Mutants of an antibody Fv against an Rrf2 family repressor

The target is a nitric oxide-sensitive transcriptional repressor of the Rrf2 family, from Gammaproteobacteria.

Target sequence: MQLTRYTDYGLRTLIYLALLPQGRRASIDEISTTYDISRNNVNKIVHQLGKAGIIETKRGKGGGFYLKKKPEELNIGDLVVLLENTLQVVECKTPQCRILPACKLKGILGQATQAFLDSLKAYTLANLLEDEANNLIQILNIQSD

Starting Fv, numbered sequentially along each chain: VH: QVQLQESGPGLVKPSETLSLTCTVSGFSLSNALMHWVRQAPGKGLEWLGVIYLGRYPNYNTPFTSRLTISVDTSKNQFSLKLSSVTAADTAVYYCARSKGNALVHWGQGTLVTVSS VL: EIVLTQSPDFQSVTPKEKVTITCRASQSVNKNLHWYQQKPDQSPKLLIKHISELQSGIPSRFSGSGSGTDFTLTINSLEAEDAATYYCQQTDSSPWTFGQGTKLEIK

Here is the predicted structure of the unmutated complex.
């Protein structure tokens, strides 16, 4: 199973924000340049995370965004569910499902998907940064101001 | 080698501020999740709070108005201040470090008694 | 707040016997359930994290199992040094909480 690029970009954006010095806001340009992600994709990510109450945004001059929730409150499994449109491996709700074994297969694959998410639900954004924060700050070239 | 050691006064008067320090070695506080846990005599364990990467504290709800957790990375220390103490705050206080949300390293604990 | 209820509160056991301690959570804690051992006048010691991950240096007679809300710590052949109080802890949601403890004594 492989996460979408959008989910990857969303998680990377959250990692960046968690490493910012206290009181500092990031801009869309900053994230776009850091990860080589289109401005449109970063804007969609920021909008979605803001709507979910994960980040706070401030518009206008001196604006930007920062984490509203603390990194230890941000469950990785929950973030993946939020950022992924669907985790269904097979679609079986169409009226053209002609084979009963395909419905049993959906059940089995649904269990595998839940096990994947349960493994991720053991960890938070803060756990991703354990022992790595100083190295990541350097790699991402995160500026104090 | 990871080491954690609590220090502070063993006796605090009611209504005053309890102040404890945890001195660490073998890791960087700026990369760590550090916790305070206490245990009243003959009672179970109570989680007080965490400080994330030396930056962001998160406190157990009953303590949000009285508890401050802070870090001084230049001294390899993180600290607890608990204001307006009562006899109910008498406990052994532990500092601890978590990895993957489990408390993998613990200090030896220090008894703090709140008494007139 | 998630309440963890351990059973039993106290157990007196004979060496070489199998001991089972249970921990029940008031709601699902997923895999974020850990077990600690605390001997008299000592700090707690992590035995098992994430239900069943035995920590380095912990004897293989200790094991953990369970899912969701119901969890078990098992000591498969009790030794005298296992006399201690055992705590479960959840870290699925803040505030992190501990069970009330289970004290084991040796007959």
């Amino acid at each position: 199973m492989q996460l979408t690029r959008y989910t990857d970009y969303g998680l990377r954006t959250l990692i960046y924000l968690a490493l910012l010095p206290q009181g500092r806001r990031a801009s869309i340009d900053e994230i776009s340049t850091t990860y080589d992600i289109s401005r449109n994709n970063v804007n969609k990510i920021v909008h979605q995370l803001g709507k979910a109450g994960i980040i706070e945004t401030k518009r206008g001059k001196g604006g930007g965004f920062y984490l509203k929730k603390k990194p230890e409150e941000l469950n990785i499994g929950d973030l993946v569910v939020l950022l992924e449109n669907t985790l269904q491996v097979v679609e079986c709700k169409t009226p053209q499902c002609r084979i009963l074994p395909a419905c049993k297969l959906k059940g089995i694959l649904g269990q595998a998907t839940q096990a994947f998410l349960d493994s991720l639900k053991a960890y938070t954004l803060a756990n991703l940064l354990e022992d790595e924060a100083n190295n990541l700050i350097q790699i991402l070239n995160i500026q104090s101001d | 080698q990871v080491q954690l050691q609590e220090s502070g006064p063993g006796l605090v008067k009611p209504s005053e501020t309890l102040s404890l320090t945890c001195t660490v070695s073998g890791f960087s506080l700026s990369n760590a999740l550090m916790h305070w846990v206490r245990q009243a005599p003959g009672k179970g364990l109570e989680w007080l709070g965490v400080i994330y990467l030396g930056r962001y504290p998160n406190y157990n709800t009953p303590f949000t108005s009285r508890l401050t957790i802070s870090v001084d990375t230049s001294k390899n220390q993180f600290s607890l201040k608990l204001s307006s103490v009562t006899a109910a705050d008498t406990a052994v206080y532990y500092c601890a470090r978590s990895k993957g949300n489990a408390l993998v390293h613990w200090g030896q604990g220090t008894l703090v008694t709140v008494s007139s | 707040e998630i309440v963890l209820t351990q059973s039993p509160d106290f157990q007196s056991v004979t060496p070489k016997e199998k001991v089972t301690i249970t921990c029940r959570a008031s709601q699902s804690v997923n895999k974020n359930l850990h077990w600690y051992q605390q001997k008299p006048d000592q700090s707690p010691k992590l035995l098992i994290k994430h239900i069943s991950e035995l920590q380095s240096g912990i004897p293989s007679r200790f094991s953990g199992s369970g899912s969701g809300t119901d969890f078990t710590l098992t000591i498969n052949s009790l030794e005298a040094e296992d006399a201690a109080t055992y705590y479960c802890q959840q870290t699925d949601s803040s505030p992190w909480t501990f069970g009330q403890g289970t004290k084991l004594e040796i007959k």

Every structure here is modelled and every binding outcome is a prediction drawn from it, not a measurement.

1. What do heavy Gly100Leu, heavy Asn101Tyr and light Asn32Ile do to the starting design? Result: Predicted binding is reduced, so the start remains the working design. Originally, heavy Gly100 hydrogen-bonds through its backbone to target Glu130, heavy Asn101 bonds to target Ala122 and Asn127, and light Asn32 bonds to the target Lys121 backbone. The mutant cannot be placed reliably, so blaming the loss of the small polar amides is only an inference.

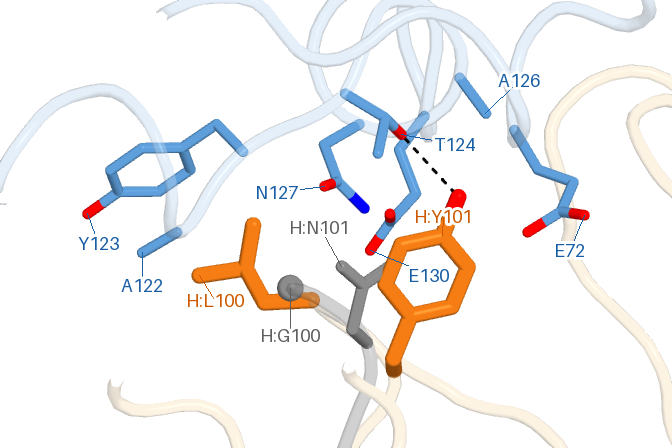
Heavy Asn101Tyr and Gly100Leu near target Ala122, Asn127 and Glu130, with old side chains gray, new ones orange and target residues blue. The close-ups each come from a single predicted structure, whose polar contacts are dashed; the text follows the consensus of the predictions, so the two can differ.

2. How does light Asn30Ser fare? Result: Predicted binding is essentially unchanged, and the mutation is not kept. Asparagine rests against target Lys121, which the shorter serine only grazes, and contacts elsewhere with target Ala122 lapse. These losses appear to cost little.

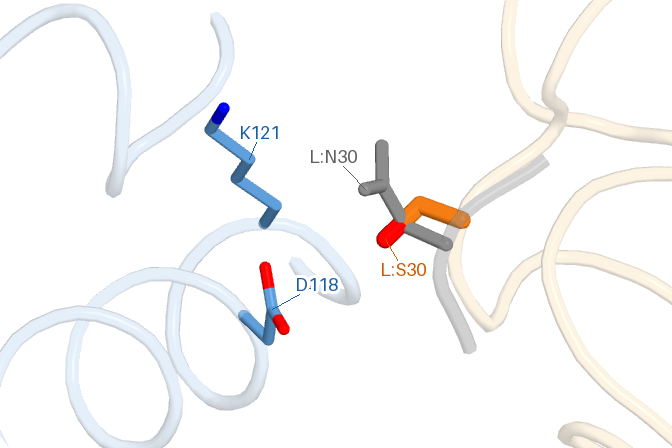
Light Asn30Ser beside target Asp118 and Lys121.

3. What follows from heavy Leu33Trp, heavy Tyr52Phe and light Lys31Val? Result: Computed binding goes down. In the working design, heavy Tyr52 lies against target Pro71, Ala126 and Leu129, while the other two residues skim the surface. The bulky tryptophan may crowd the interface, but the mutant's placement is too uncertain to tell.

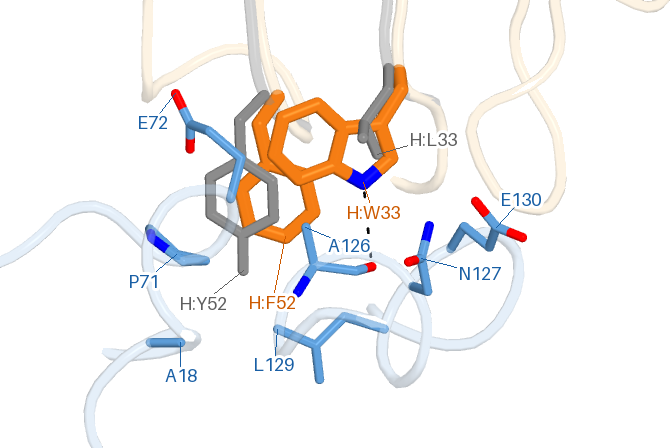
Heavy Tyr52Phe and Leu33Trp near target Pro71, Ala126, Leu129 and Glu130.

4. What about heavy Ser30Arg with heavy Asn31Thr? Result: This mutant is a poorer predicted binder. Heavy Ser30 hydrogen-bonds to target Asn134, and heavy Asn31 to the backbone of target Asp131, Ala133 and Asn134. A long arginine and a branched threonine may disturb this close polar fit, though no dependable model shows how.

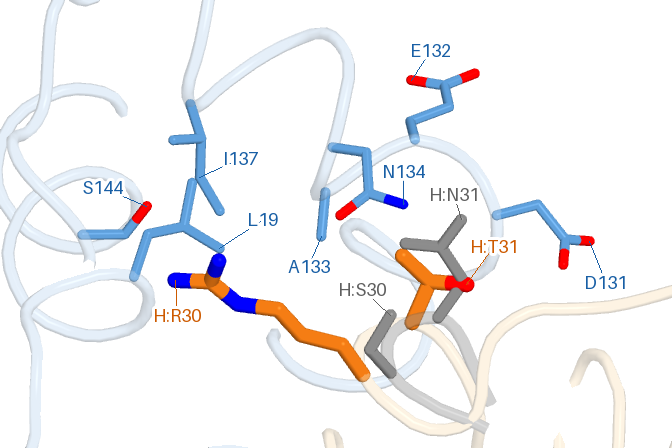
Heavy Asn31Thr and Ser30Arg near target Asp131, Ala133 and Asn134.

5. What does heavy Asn31His do alone? Result: It is predicted to weaken binding greatly. The new contacts are unresolved, but the single mutation isolates the position. The compact amide probably fits against the target backbone from Asp131 to Asn134 in a way that a ring cannot.

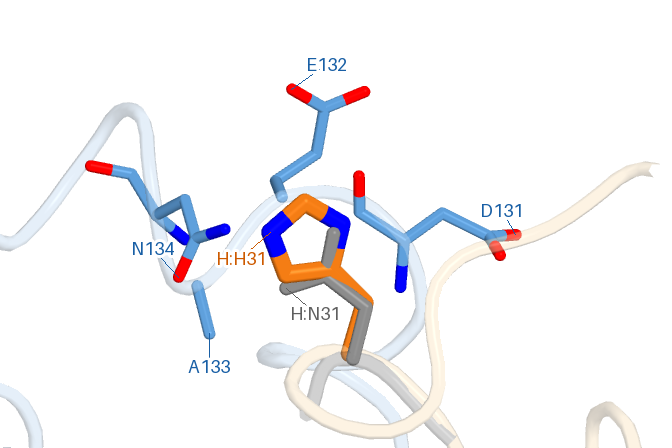
Heavy Asn31His beside target Asp131, Glu132, Ala133 and Asn134.

6. How do heavy Pro57Ile and light Asn30His affect the complex? Result: Computed binding goes up sharply, and this becomes the working design. Heavy 57 keeps its backbone hydrogen bond to target Lys70, and light 30 stays against target Lys121. Elsewhere, heavy Asn31 and Leu33 gain packing against target Ala133 and Glu130 respectively, and heavy Tyr52 bonds to the target Glu72 backbone, while heavy Leu53 and Arg55 lose contacts. Removing the rigid proline may let its loop resettle, but neither mutation can be credited alone.

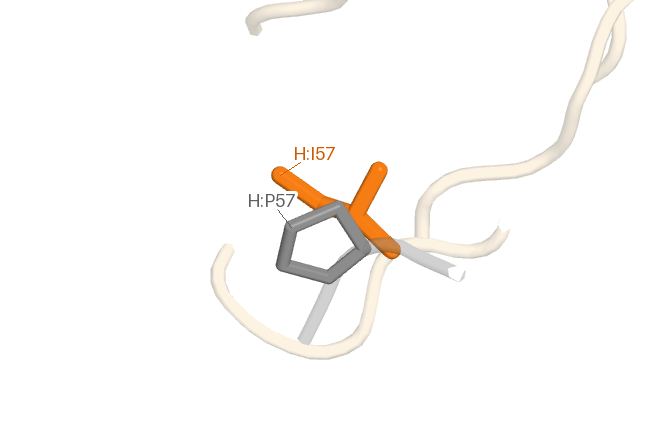
Heavy Pro57Ile, with no target residue near enough to draw.

7. What is the effect of heavy Gly100Asp? Result: Predicted binding is improved, and the mutation joins the working design. The backbone hydrogen bond to target Glu130 survives, and the new side chain meets target Tyr123. That added packing seems to outweigh placing a negative charge near Glu130.

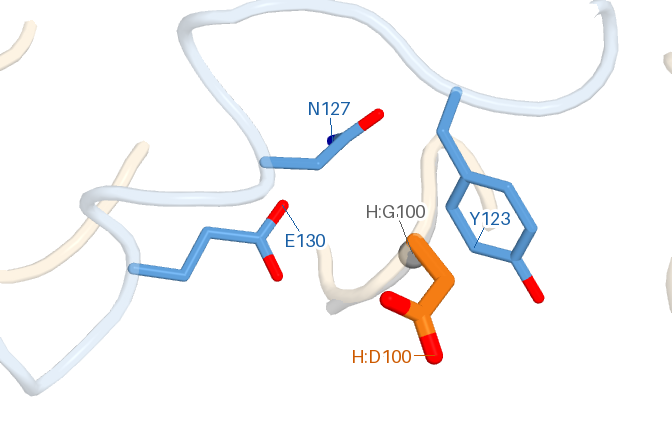
Heavy Gly100Asp with target Tyr123, Asn127 and Glu130.

8. How do heavy Leu33Lys, Arg55Trp and Ile57Glu fare together? Result: They are predicted to destabilize the complex severely. Beforehand, heavy Leu33 leans on target Glu130, heavy Arg55 bonds to the backbone of target Ala18 and Leu20, and the heavy Ile57 backbone bonds to target Lys70. Replacing hydrophobic residues with charges may be costly, as may the large ring, but no trustworthy arrangement emerges to settle it.

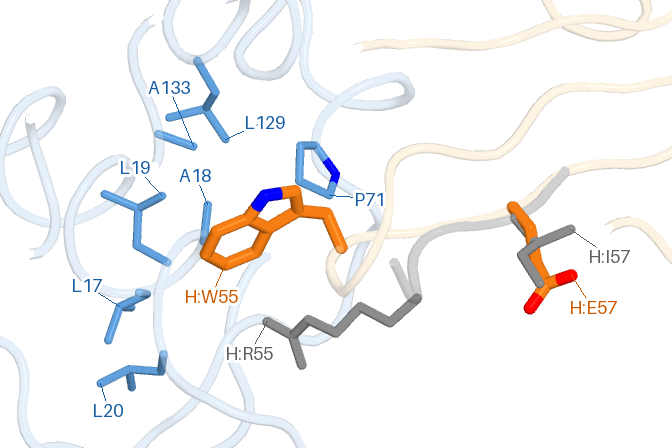
Heavy Arg55Trp and Ile57Glu, laid onto the earlier design's pose, near target Ala18, Leu20 and Pro71.

9. What if acid and amide trade places, as heavy Asp100Asn and Asn101Asp? Result: Predicted binding is reduced. Heavy 100 keeps its contacts and sheds its charge, but heavy Asp101 now brings an acid close to target Glu130. It still bonds to target Asn127 but loses the target Ala122 backbone, plausibly because a carboxylate cannot donate a hydrogen bond. Light-chain packing against target Ala122 and Tyr123 also goes.

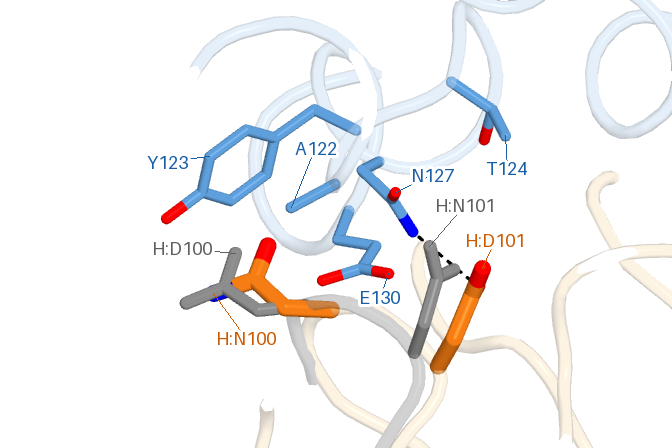
Heavy Asn101Asp and Asp100Asn with target Ala122, Tyr123, Asn127 and Glu130.

10. What comes of heavy Asn31Tyr, heavy Tyr56Met and light Asp92Gln? Result: The mutant is a much poorer predicted binder. Heavy Tyr31 still reaches target Asn134 but loses the bonds to the target backbone, and neighbouring heavy Ser30 lets go of Asn134. Heavy Met56 retains target Pro71 without the bond to target Ala18, while light 92 stays peripheral. As with histidine, a ring at heavy 31 is a likely contributor.

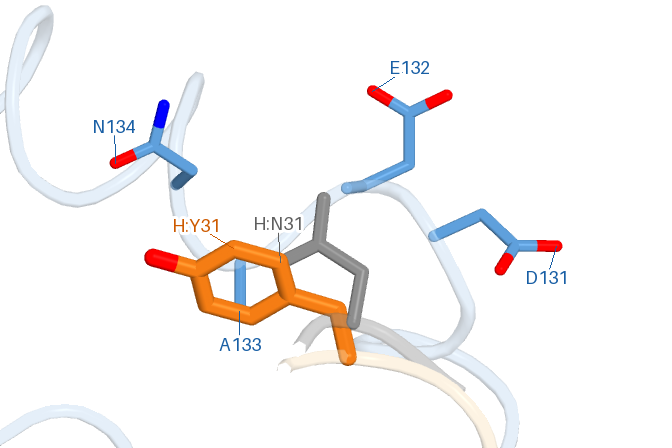
Heavy Asn31Tyr beside target Asp131, Ala133 and Asn134.

11. Where do heavy Leu33Ala and Asp100Leu leave the design? Result: Computed binding holds about level, and neither is adopted. Alanine largely withdraws from target Glu130, while leucine at heavy 100 keeps the backbone bond and covers target Tyr123 and Asn127 without charge repulsion. Heavy Tyr52 loses some contact with target Pro71 and Glu72. Gains and losses may cancel.

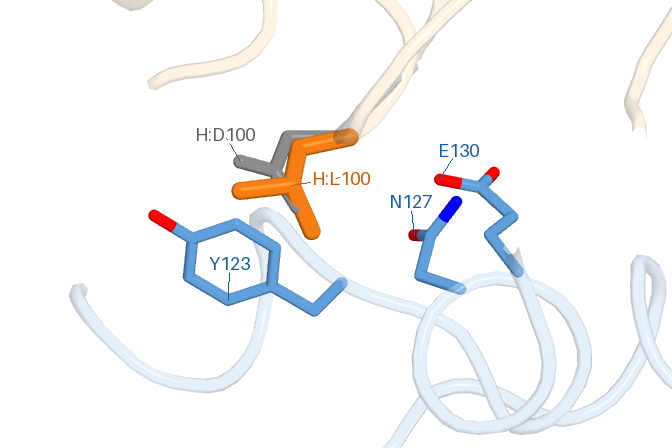
Heavy Asp100Leu with target Tyr123, Asn127 and Glu130.

12. How does heavy Tyr52Trp compare? Result: Predicted binding is about unchanged, so tyrosine stays. Tryptophan gives up the hydrogen bonds to target Glu72, keeps target Pro71 and Ala126, and adds target Leu129. Wider hydrophobic coverage may make up for the missing hydroxyl.

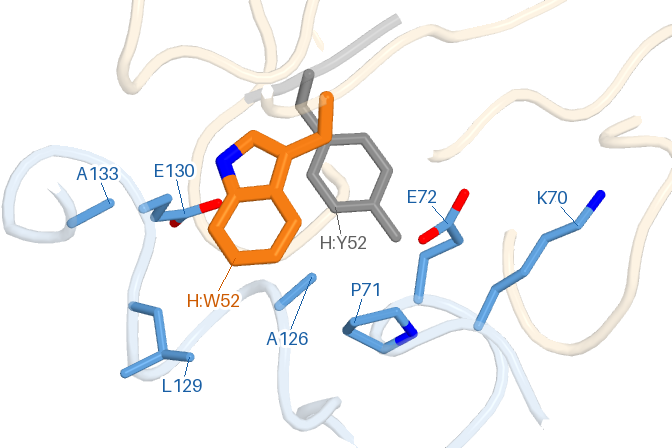
Heavy Tyr52Trp among target Pro71, Glu72, Ala126 and Leu129.

13. What does light Glu53Ala do? Result: Computed binding scarcely moves, and the mutation is left out. Neither side chain makes lasting contact with the target, which probably explains the indifference.

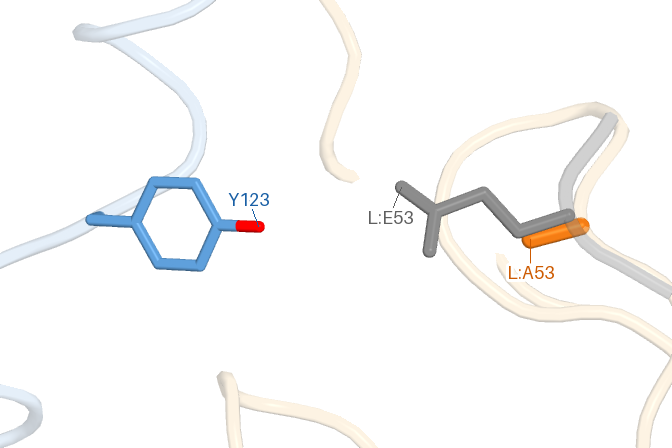
Light Glu53Ala with target Tyr123.

14. What happens with heavy Leu29Ile, Tyr52Phe and Arg55His? Result: The mutant is a better predicted binder and becomes the working design. Heavy Phe52 leaves target Glu72 and sits on the nonpolar patch of target Pro71, Ala126 and Leu129. Heavy His55 stays against target Gln22 without arginine's bonds to the target backbone, and heavy 29 remains out of contact. Heavy Asn58 gains a hydrogen bond and packing with target Lys70, and heavy Leu33 reaches target Ala126. The loops may seat better, though no single mutation is shown to be responsible.

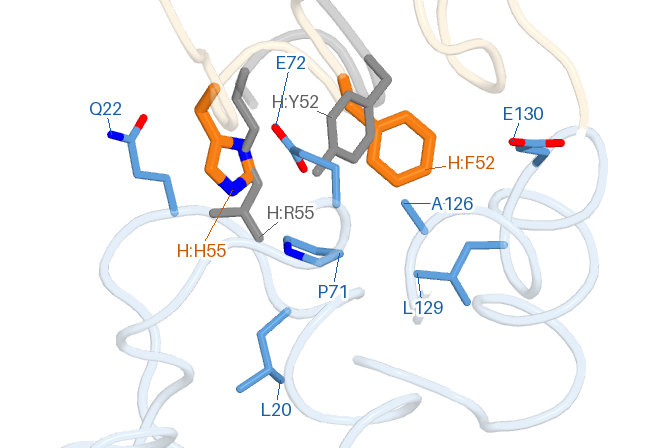
Heavy Tyr52Phe and Arg55His near target Gln22, Pro71, Ala126 and Leu129.

15. How do light Asn32Glu and His50Met perform? Result: Computed binding goes down steeply. Light Asn32 and His50 bond to the backbone of target Lys121 and Ala122 respectively, and the histidine also lies against target Tyr123. Their replacements merely brush this stretch, and nearby contacts from heavy Asn101 and light His30 disappear. Neither new side chain can donate a hydrogen bond to a backbone carbonyl, a likely reason.

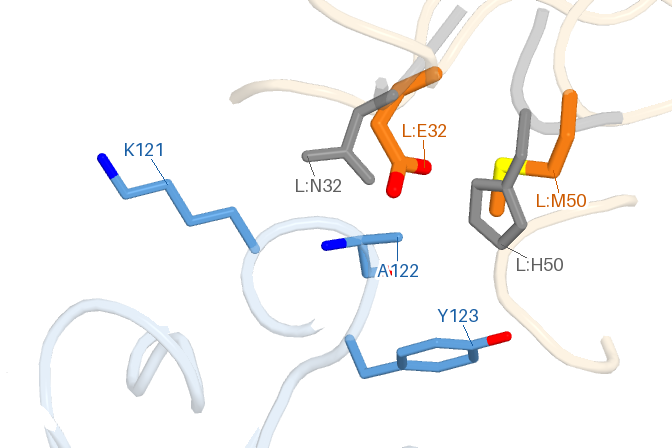
Light Asn32Glu and His50Met with target Lys121, Ala122 and Tyr123.

16. What is the effect of heavy Phe52Trp with heavy His55Ala? Result: The pair is predicted to weaken binding greatly. Tryptophan touches the same target residues as phenylalanine, while alanine hardly reaches target Gln22. The tolerance of tryptophan in mutant 12 points toward heavy 55, but the background differs, and so small a contact change does not fully explain the drop.

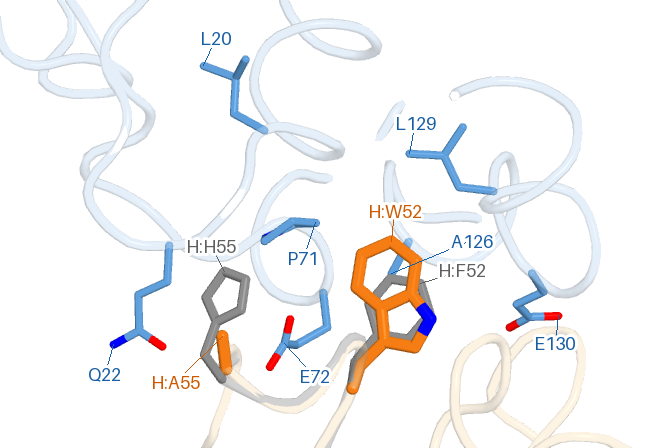
Heavy Phe52Trp and His55Ala near target Gln22, Pro71, Ala126 and Leu129.

17. What about heavy Phe52Pro with heavy Asn58Glu? Result: Predicted binding is greatly reduced. Proline abandons target Pro71, Ala126 and Leu129, and glutamate loses asparagine's hydrogen bonds to target Lys70 and Glu72. Heavy His55 and Tyr56 also lose contacts, suggesting that the loop shifts, perhaps through proline's constrained backbone or repulsion from target Glu72.

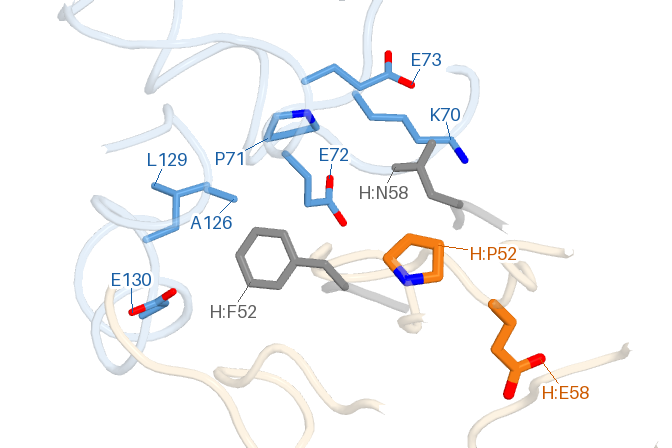
Heavy Phe52Pro and Asn58Glu near target Lys70, Pro71, Glu72 and Leu129.

The best design overall is mutant 14, a far better predicted binder than the start. It carries heavy Leu29Ile, Tyr52Phe, Arg55His, Pro57Ile and Gly100Asp, with light Asn30His.

Final sequence: VH: QVQLQESGPGLVKPSETLSLTCTVSGFSISNALMHWVRQAPGKGLEWLGVIFLGHYINYNTPFTSRLTISVDTSKNQFSLKLSSVTAADTAVYYCARSKDNALVHWGQGTLVTVSS VL: EIVLTQSPDFQSVTPKEKVTITCRASQSVHKNLHWYQQKPDQSPKLLIKHISELQSGIPSRFSGSGSGTDFTLTINSLEAEDAATYYCQQTDSSPWTFGQGTKLEIK

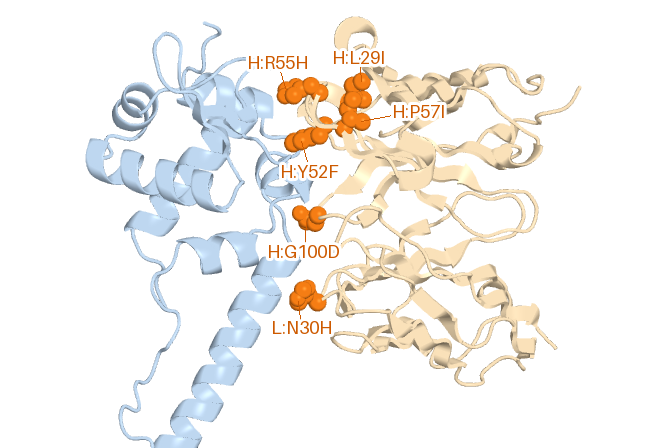
The final complex, with the target pale blue, the binder pale orange and side chains that differ from the start as orange spheres.

Against this target, the predictions favor compact hydrogen-bond donors facing exposed backbone: heavy Asn31 at target Asp131 to Asn134, and heavy Asn101, light Asn32 and light His50 at target Lys121 and Ala122. Of these, only heavy Asn31 is tested alone. Heavy Arg97 and Lys99 form salt bridges with target Asp131 but are never varied.

The predictions also favor an aromatic ring at heavy 52 over target Pro71, Ala126 and Leu129, a side chain at heavy 55 that reaches target Gln22, a neutral amide at heavy 58 by target Lys70 and Glu72, and a side chain at heavy 100 that meets target Tyr123. Heavy Ile57 and light His30 are favored as a pair. They disfavor rings at heavy 31 and, on the evidence of combined mutations, proline at heavy 52, alanine at heavy 55 and acids in place of the interface asparagines.